Binding a cupin domain protein from Baekduia soli

How does a small helical protein hold on to a surface made of short stretches of strand and proline-rich loops? Flat rings and small hydrocarbon patches lie among polar and charged groups here, so a binder has to cover the former without stranding the latter away from water. Our target is a cupin domain-containing protein from Baekduia soli. Every structure and outcome we discuss is a computational prediction, and none comes from an assay.

The target sequence: MTSAKLGNMVVESKEVAMSDVTQVPRRHETPNAVMHTYASRALTGTVLAVWSVEMEPGATGPVHVVDGEQVIVVIDGELELTLRGETRTLRAGASAVLPAGDRRQLVNRADSPAMTLVSSRSGVRASTAQQDGVPLPWAV

The starting binder, a 78-residue minibinder: QEEEEEFEAFYIYLQVYYSFLGEKAKKTGKDKDKKKFKKFKKLAKHKNYDDYKENYKEAMKFIKDDEEEFQKYLKKQQ

Structure prediction before any mutation:
Amino acid sequence: MTSAKLGNMVVESKEVAMSDVTQVPRRHETPNAVMHTYASRALTGTVLAVWSVEMEPGATGPVHVVDGEQVIVVIDGELELTLRGETRTLRAGASAVLPAGDRRQLVNRADSPAMTLVSSRSGVRASTAQQDGVPLPWAV
Amino acid sequence: QEEEEEFEAFYIYLQVYYSFLGEKAKKTGKDKDKKKFKKFKKLAKHKNYDDYKENYKEAMKFIKDDEEEFQKYLKKQQ
Repeated sequence: MTSAKLGNMVVESKEVAMSDVTQVPRRHETPNAVMHTYASRALTGTVLAVWSVEMEPGATGPVHVVDGEQVIVVIDGELELTLRGETRTLRAGASAVLPAGDRRQLVNRADSPAMTLVSSRSGVRASTAQQDGVPLPWAV
Repeated sequence: QEEEEEFEAFYIYLQVYYSFLGEKAKKTGKDKDKKKFKKFKKLAKHKNYDDYKENYKEAMKFIKDDEEEFQKYLKKQQ
């Protein structure tokens, strides 16, 4: 924390400390995937969330919407992305912007694991047309 | 049609509940929590939506039994 005095007023500001850097990602598990969170509000104090997803071979993700924009990058393997009714295969190095509110589904049709890196704002919620959103623990 | 939409809504909920059970089993280390997670893991493991649709009503019973604690967990995530 750096304090500065300005005239008759004491103004305090906080600097980002290196202690806000984490060495151990936070882990979550679902039936067919493992997530590791590298940055988020709860983990590192940032408004951004960054996590990886490793999807098992053959895993079918949910059809859903998310209430914040996401960027997904395929780091290893390949995934089938269906977005706004159009299906495309994303291979390592490919990326996609997933707009808030658009229905999406990710499927790993391959015989090997696929890994992606995902970013969004912290606290995004996933929902369907019929239910209020649920928070995604890996993005908190 | 209507059943499909209900299943889609539940499927997202199940993903988060699975993570909750896993976290709880790891945090507490208690046999009862580990056994519950192991049982739910078998129930929730699926290769396609059809396998999952057959099991979702039983999975709903797990969530219903934990409803108060699970809602507290969800609130903490906000």

The binder's first helix supplies most of the starting contacts. Its second helix reaches the target's Pro31, and its third lies against the target's Pro135 and Pro137. At each step a script changes the best binder so far, which we call the template, and we compare the two.

We begin with E8V, F37L and K45R, and predicted affinity is far lower. In the template, the binder's Glu8 rests on the target's Val63 and forms a salt bridge with Arg103, while positions 37 and 45 only graze the target. Valine cannot make that bridge, but the variant has no reliable bound model, so the cause stays open.

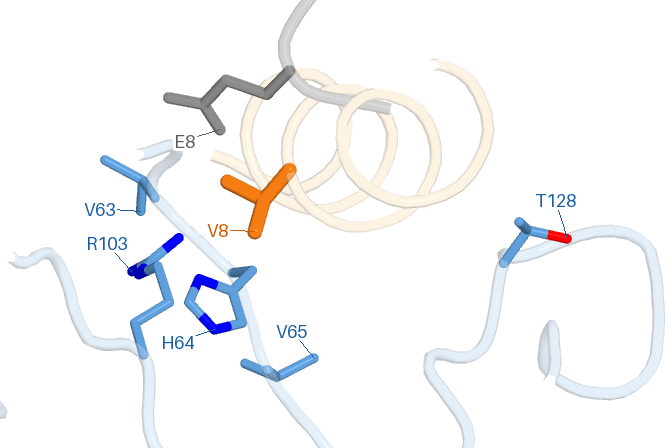
E8V near the target's Val63 and Arg103, with the old side chain gray, the new one orange and target residues blue. Throughout, dashed lines are the polar contacts of just the one model drawn; the description keeps to bonds found in a majority of the models.

K41A with L74Y also ranks far worse. The binder's Leu74, in the third helix, sits on the target's Pro135, and Lys41 just brushes Glu29. Tyrosine may fit poorly in the leucine's place, though there is no dependable pose to check.

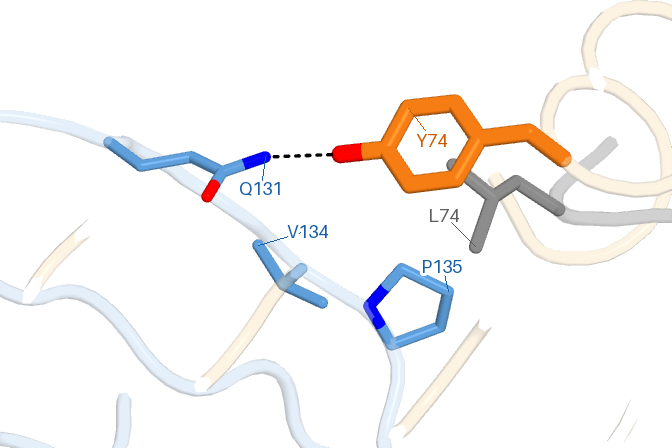
L74Y beside the target's Val134 and Pro135.

Next, Y18K and K47E are predicted to weaken binding greatly. The binder's Tyr18 spreads across the target's Glu29, Thr30 and Pro31, whereas Lys47 skims Gly58. Aromatic rings stack well against proline, and a flexible lysine offers no such face. That is an inference, since the variant's placement is uncertain.

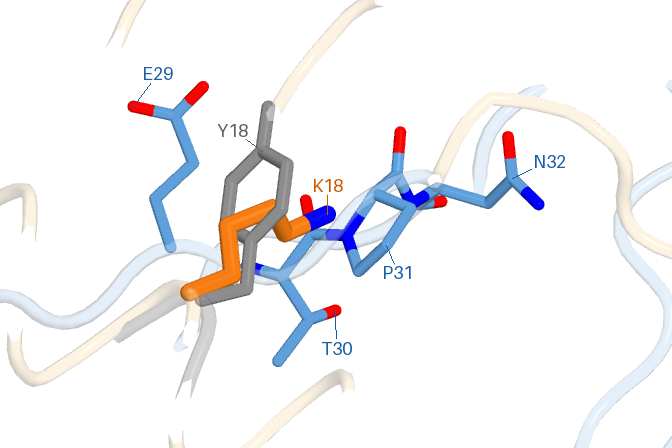
Y18K laid onto the template's pose, by the target's Glu29, Thr30 and Pro31.

The combination of E8R, I12P and K45A underperforms in silico. The binder's Ile12 nestles among the target's Pro62, His64, Ala126 and Ser127. Proline there could distort the first helix, and arginine at 8 would bring a like charge toward the target's Arg103. No trustworthy pose separates these possibilities.

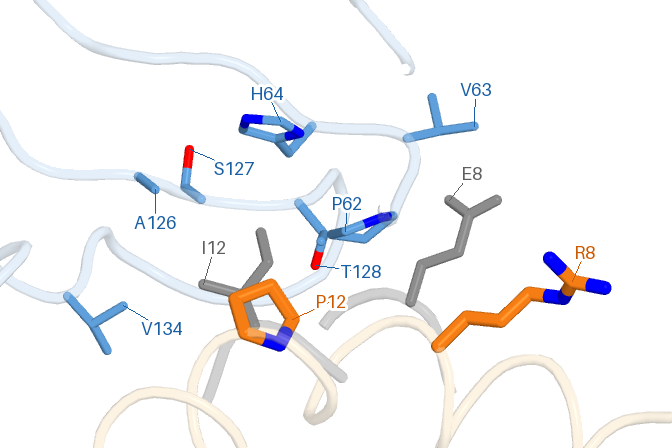
I12P and E8R near the target's Pro62, Val63 and His64.

With Y18L and A44D, the design ranks far worse and has no clear binding mode. Both original residues touch the target's Pro31, one from the first helix and one from the second. Losing a ring and placing a carboxylate beside that nonpolar patch could each be costly.

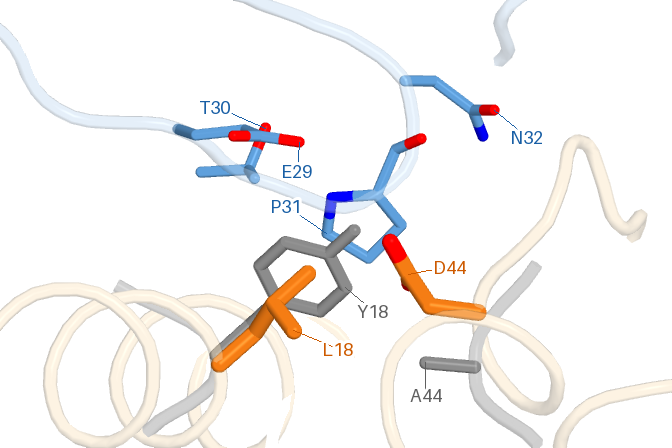
Y18L and A44D laid onto the template's pose, around the target's Pro31.

Predicted affinity falls steeply with Y13K, V16Y and Q78D. The binder's Tyr13 covers the target's Val134 and its Val16 meets Pro137, while the terminal Gln78 hardly makes contact. A charge at 13 or extra bulk at 16 may disturb this hydrophobic stretch, although the variant cannot be placed reliably.

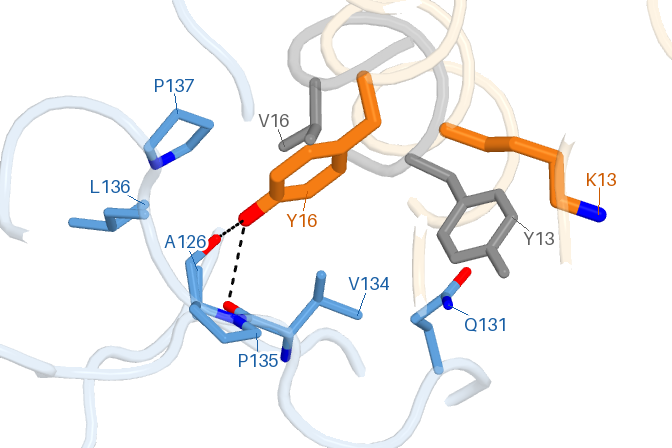
V16Y and Y13K near the target's Val134 and Pro137.

E8Q, V16Y and Y18R together underperform badly in silico, again without a credible pose. Arginine might seem a partner for the target's Glu29, but it replaces the ring over Pro31. Tyrosine at 16 has now appeared in two large losses, always with other changes.

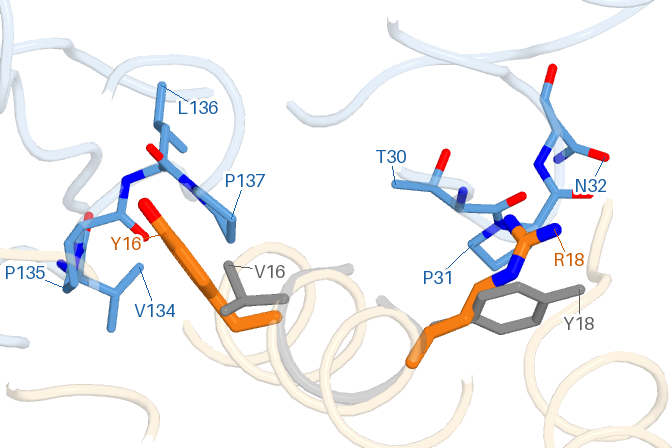
V16Y and Y18R laid onto the template's pose, near the target's Pro31 and Pro137.

Now E8Y, E23R and L74S rank far worse. The binder's Glu23 donates no charge pair but does hydrogen-bond to the target's His28, and arginine would alter that pairing. Tyrosine at 8 cannot form the Arg103 salt bridge, and serine offers Pro135 little cover. The uncertain model cannot apportion the loss.

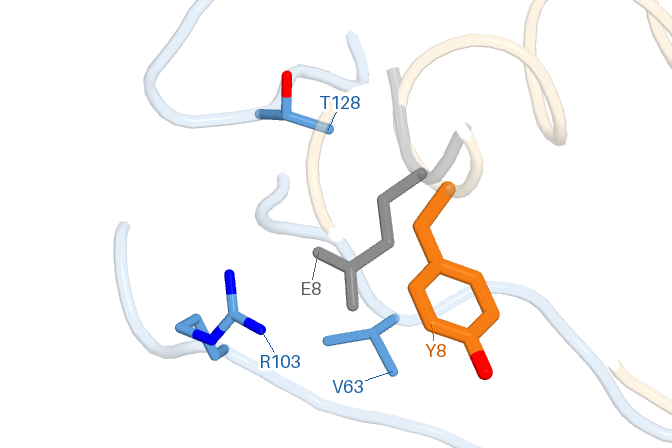
E8Y laid onto the template's pose, by the target's Val63 and Arg103.

Y18L paired with F37S is predicted to weaken binding sharply, and no firm pose emerges. Every replacement of the binder's Tyr18 has accompanied a large loss, suggesting that its ring matters. Yet Phe37, marginal at the interface, could also be supporting the binder's own fold.

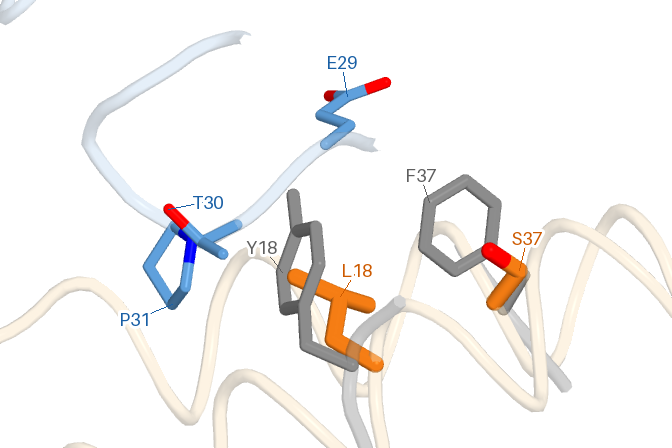
Y18L and F37S laid onto the template's pose, near the target's Glu29, Thr30 and Pro31.

For S19M with K47E, predicted affinity is lower. The binder's small Ser19 lies against the target's His28, where methionine may lack room. The pose is unresolved, and the charge reversal at 47 could contribute too.

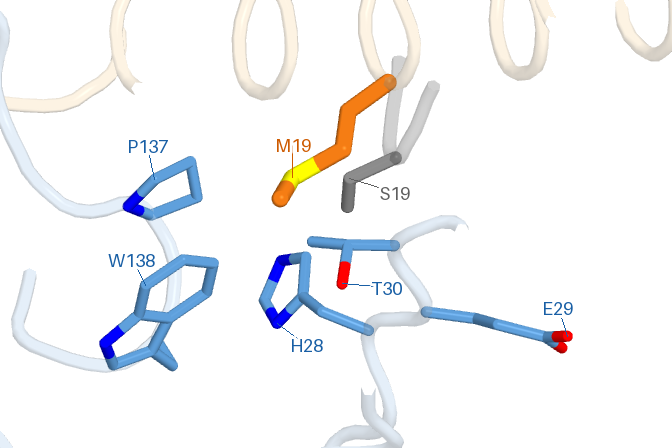
S19M beside the target's His28, Glu29 and Thr30.

E5S, E8Q and Q15R leave the ranking about the same. The binder's Gln8 trades the Arg103 salt bridge for a hydrogen bond to the backbone of the target's Val63. Arg15 keeps the glutamine's hydrogen bond to Thr30 and also reaches Pro31 and Pro62, while position 5 still only grazes Gln130. The salt bridge therefore looks replaceable. The starting design remains our template.

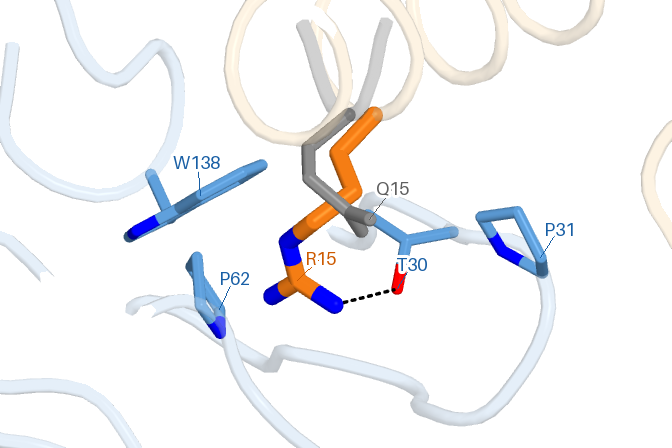
Q15R among the target's Thr30, Pro31 and Pro62.

The pair E5G and Y73F ranks worse. The binder's Tyr73 leans on the target's Pro137, and phenylalanine removes only its hydroxyl; glycine loosens a loop that scarcely meets the target. With no reliable pose, the contacts do not explain this result.

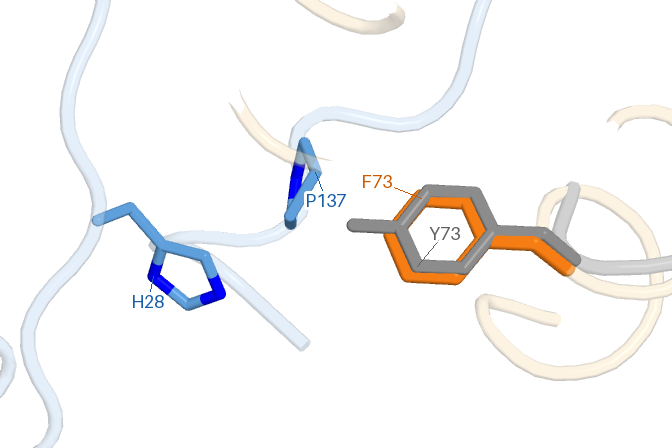
Y73F near the target's His28 and Pro137.

Y13I, A44M and Q77Y outperform the template in silico. The binder's Tyr77 keeps the glutamine's contacts with the target's Pro135 and Pro137 and adds Val140. Met44 stays on Pro31, and position 13 shifts from Val134 to Thr128. Elsewhere, the binder's Gln15 gains a hydrogen bond to Asn32 while its Tyr11 loses one to the Thr60 backbone. Fuller nonpolar coverage plausibly helps, though no single change can take credit. All three enter the template.

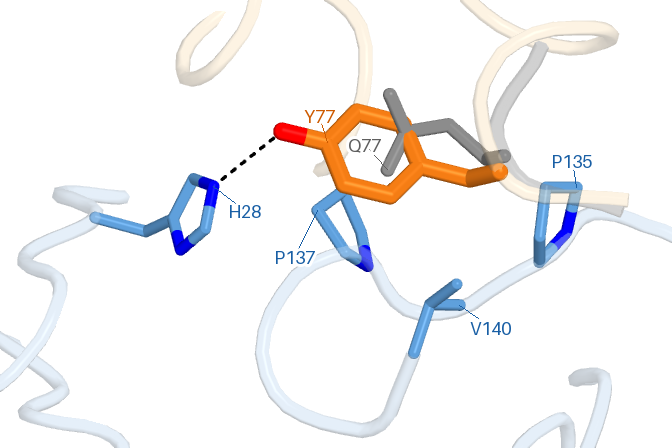
Q77Y beside the target's Pro135, Pro137 and Val140.

On this template, I12A, I13K and Q15I give a far lower predicted affinity. Where the binder's Ile12 met the target's Pro62, His64, Ala126 and Thr128, alanine retains only Ala126. Lys13 leaves Thr128 and merely brushes Val134. Ile15 reaches Trp138 but cannot keep the hydrogen bonds to Thr30 and Asn32. The thinner packing at 12 and 13 is a likely contributor.

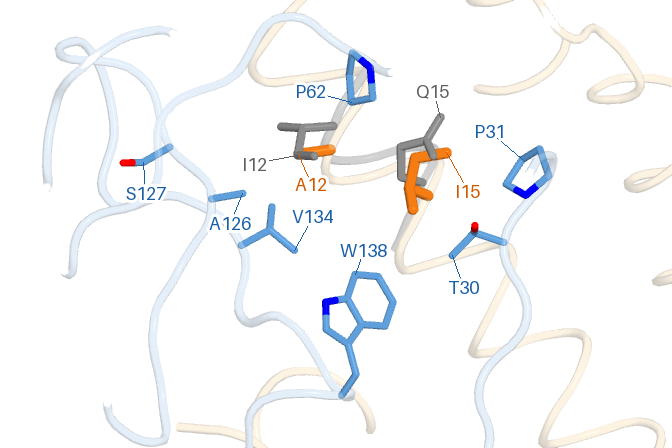
Q15I and I12A near the target's Thr30, Pro62, Ala126 and Trp138.

K41L, Y73V and Y77K rank far worse. Both binder tyrosines lie on the target's Pro137, and position 41 is peripheral. Removing the two rings probably strips the third helix of much of its contact, though no dependable pose confirms it.

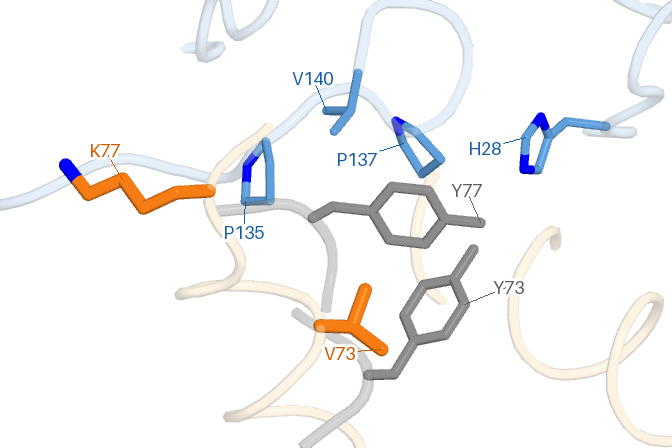
Y77K and Y73V laid onto the template's pose, near the target's Pro135, Pro137 and Val140.

A9G with F10Y is predicted to strengthen binding. The binder's Ala9 rested against the target's Thr128 and Ala129; glycine instead hydrogen-bonds to Thr128 through its backbone. Tyr10 lies along Gln130 and Gln131, where phenylalanine only grazed Ala129. Glycine usually costs helix stability, but here it may permit a closer approach. The binder's Tyr11 regains its bond to the Thr60 backbone, while Glu8 loses its salt bridge and Gln15 its bond to Thr30. Both changes are carried forward.

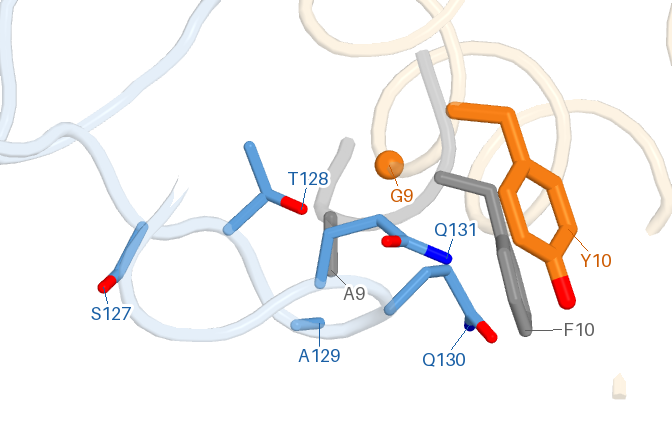
A9G and F10Y along the target's Thr128, Ala129, Gln130 and Gln131.

With I12V, Q15S and G22A, the design ranks better. The binder's Val12 keeps the target's Pro62 and His64 and exchanges Leu136 for Thr128 and Val134. Ser15 retains Thr30 but releases Pro31, and Ala22 meets Glu29, where glycine had no steady contact. Elsewhere, the binder's His46 and Asn48 engage Thr60, and its Tyr10 loses Gln131. Slightly smaller side chains may let the helix settle differently, and alanine may stabilize it. All three changes are kept.

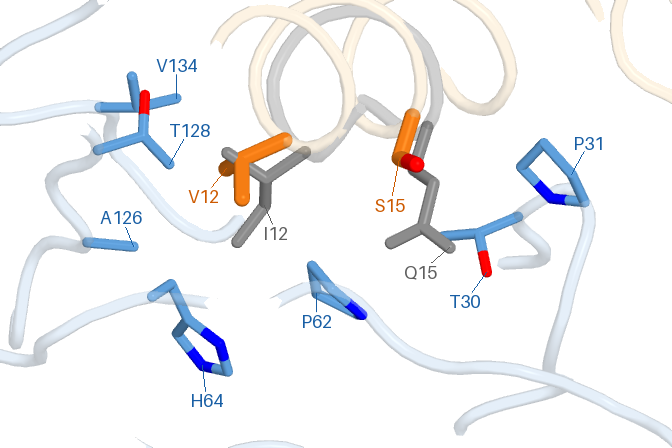
I12V and Q15S near the target's Thr30, Pro62, His64 and Val134.

This is the best design overall. It ranks far better than the start, and its interface is predicted with confidence.

The final sequence: QEEEEEFEGYYVILSVYYSFLAEKAKKTGKDKDKKKFKKFKKLMKHKNYDDYKENYKEAMKFIKDDEEEFQKYLKKYQ

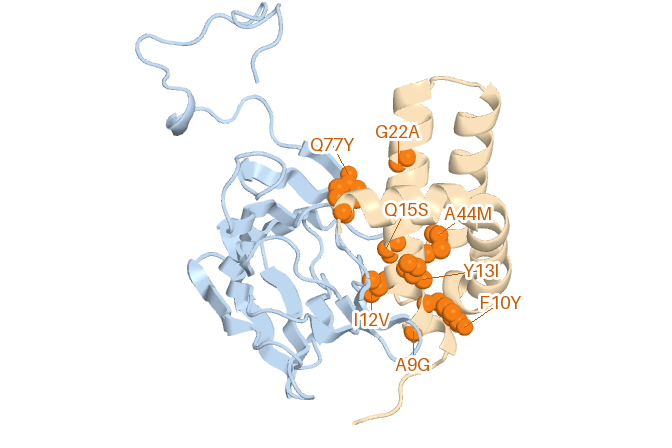
The whole final complex, with the target pale blue, the binder pale orange and side chains that differ from the start as orange spheres.

So what does this target want? Allowing that changes always came in groups, the predictions favor nonpolar cover for its prolines. On the binder, that means Tyr18 and Met44 at the target's Pro31, Tyr11 at Pro62, and Tyr73, Leu74 and Tyr77 along Pro135 and Pro137. They also favor branched hydrophobic residues at binder positions 12, 13 and 16, which converge on the target's Val134.

Small residues suit binder positions 9, 15, 19 and 22, although 15 also tolerates arginine in one combination. Hydrogen bonds complete the modelled fit, from the binder's Gly9 to the target's Thr128, Tyr10 to Gln130, and Asn48 and Tyr49 to the backbone at Thr60 and Gly61. The salt bridge from binder position 8 appears dispensable, and Glu2 pairs with the target's Arg103 in the final model.

The predictions argue against proline or alanine at binder position 12, tyrosine at 16, charges at 13, 44 or 77, and giving up the aromatic rings that cover the target's prolines.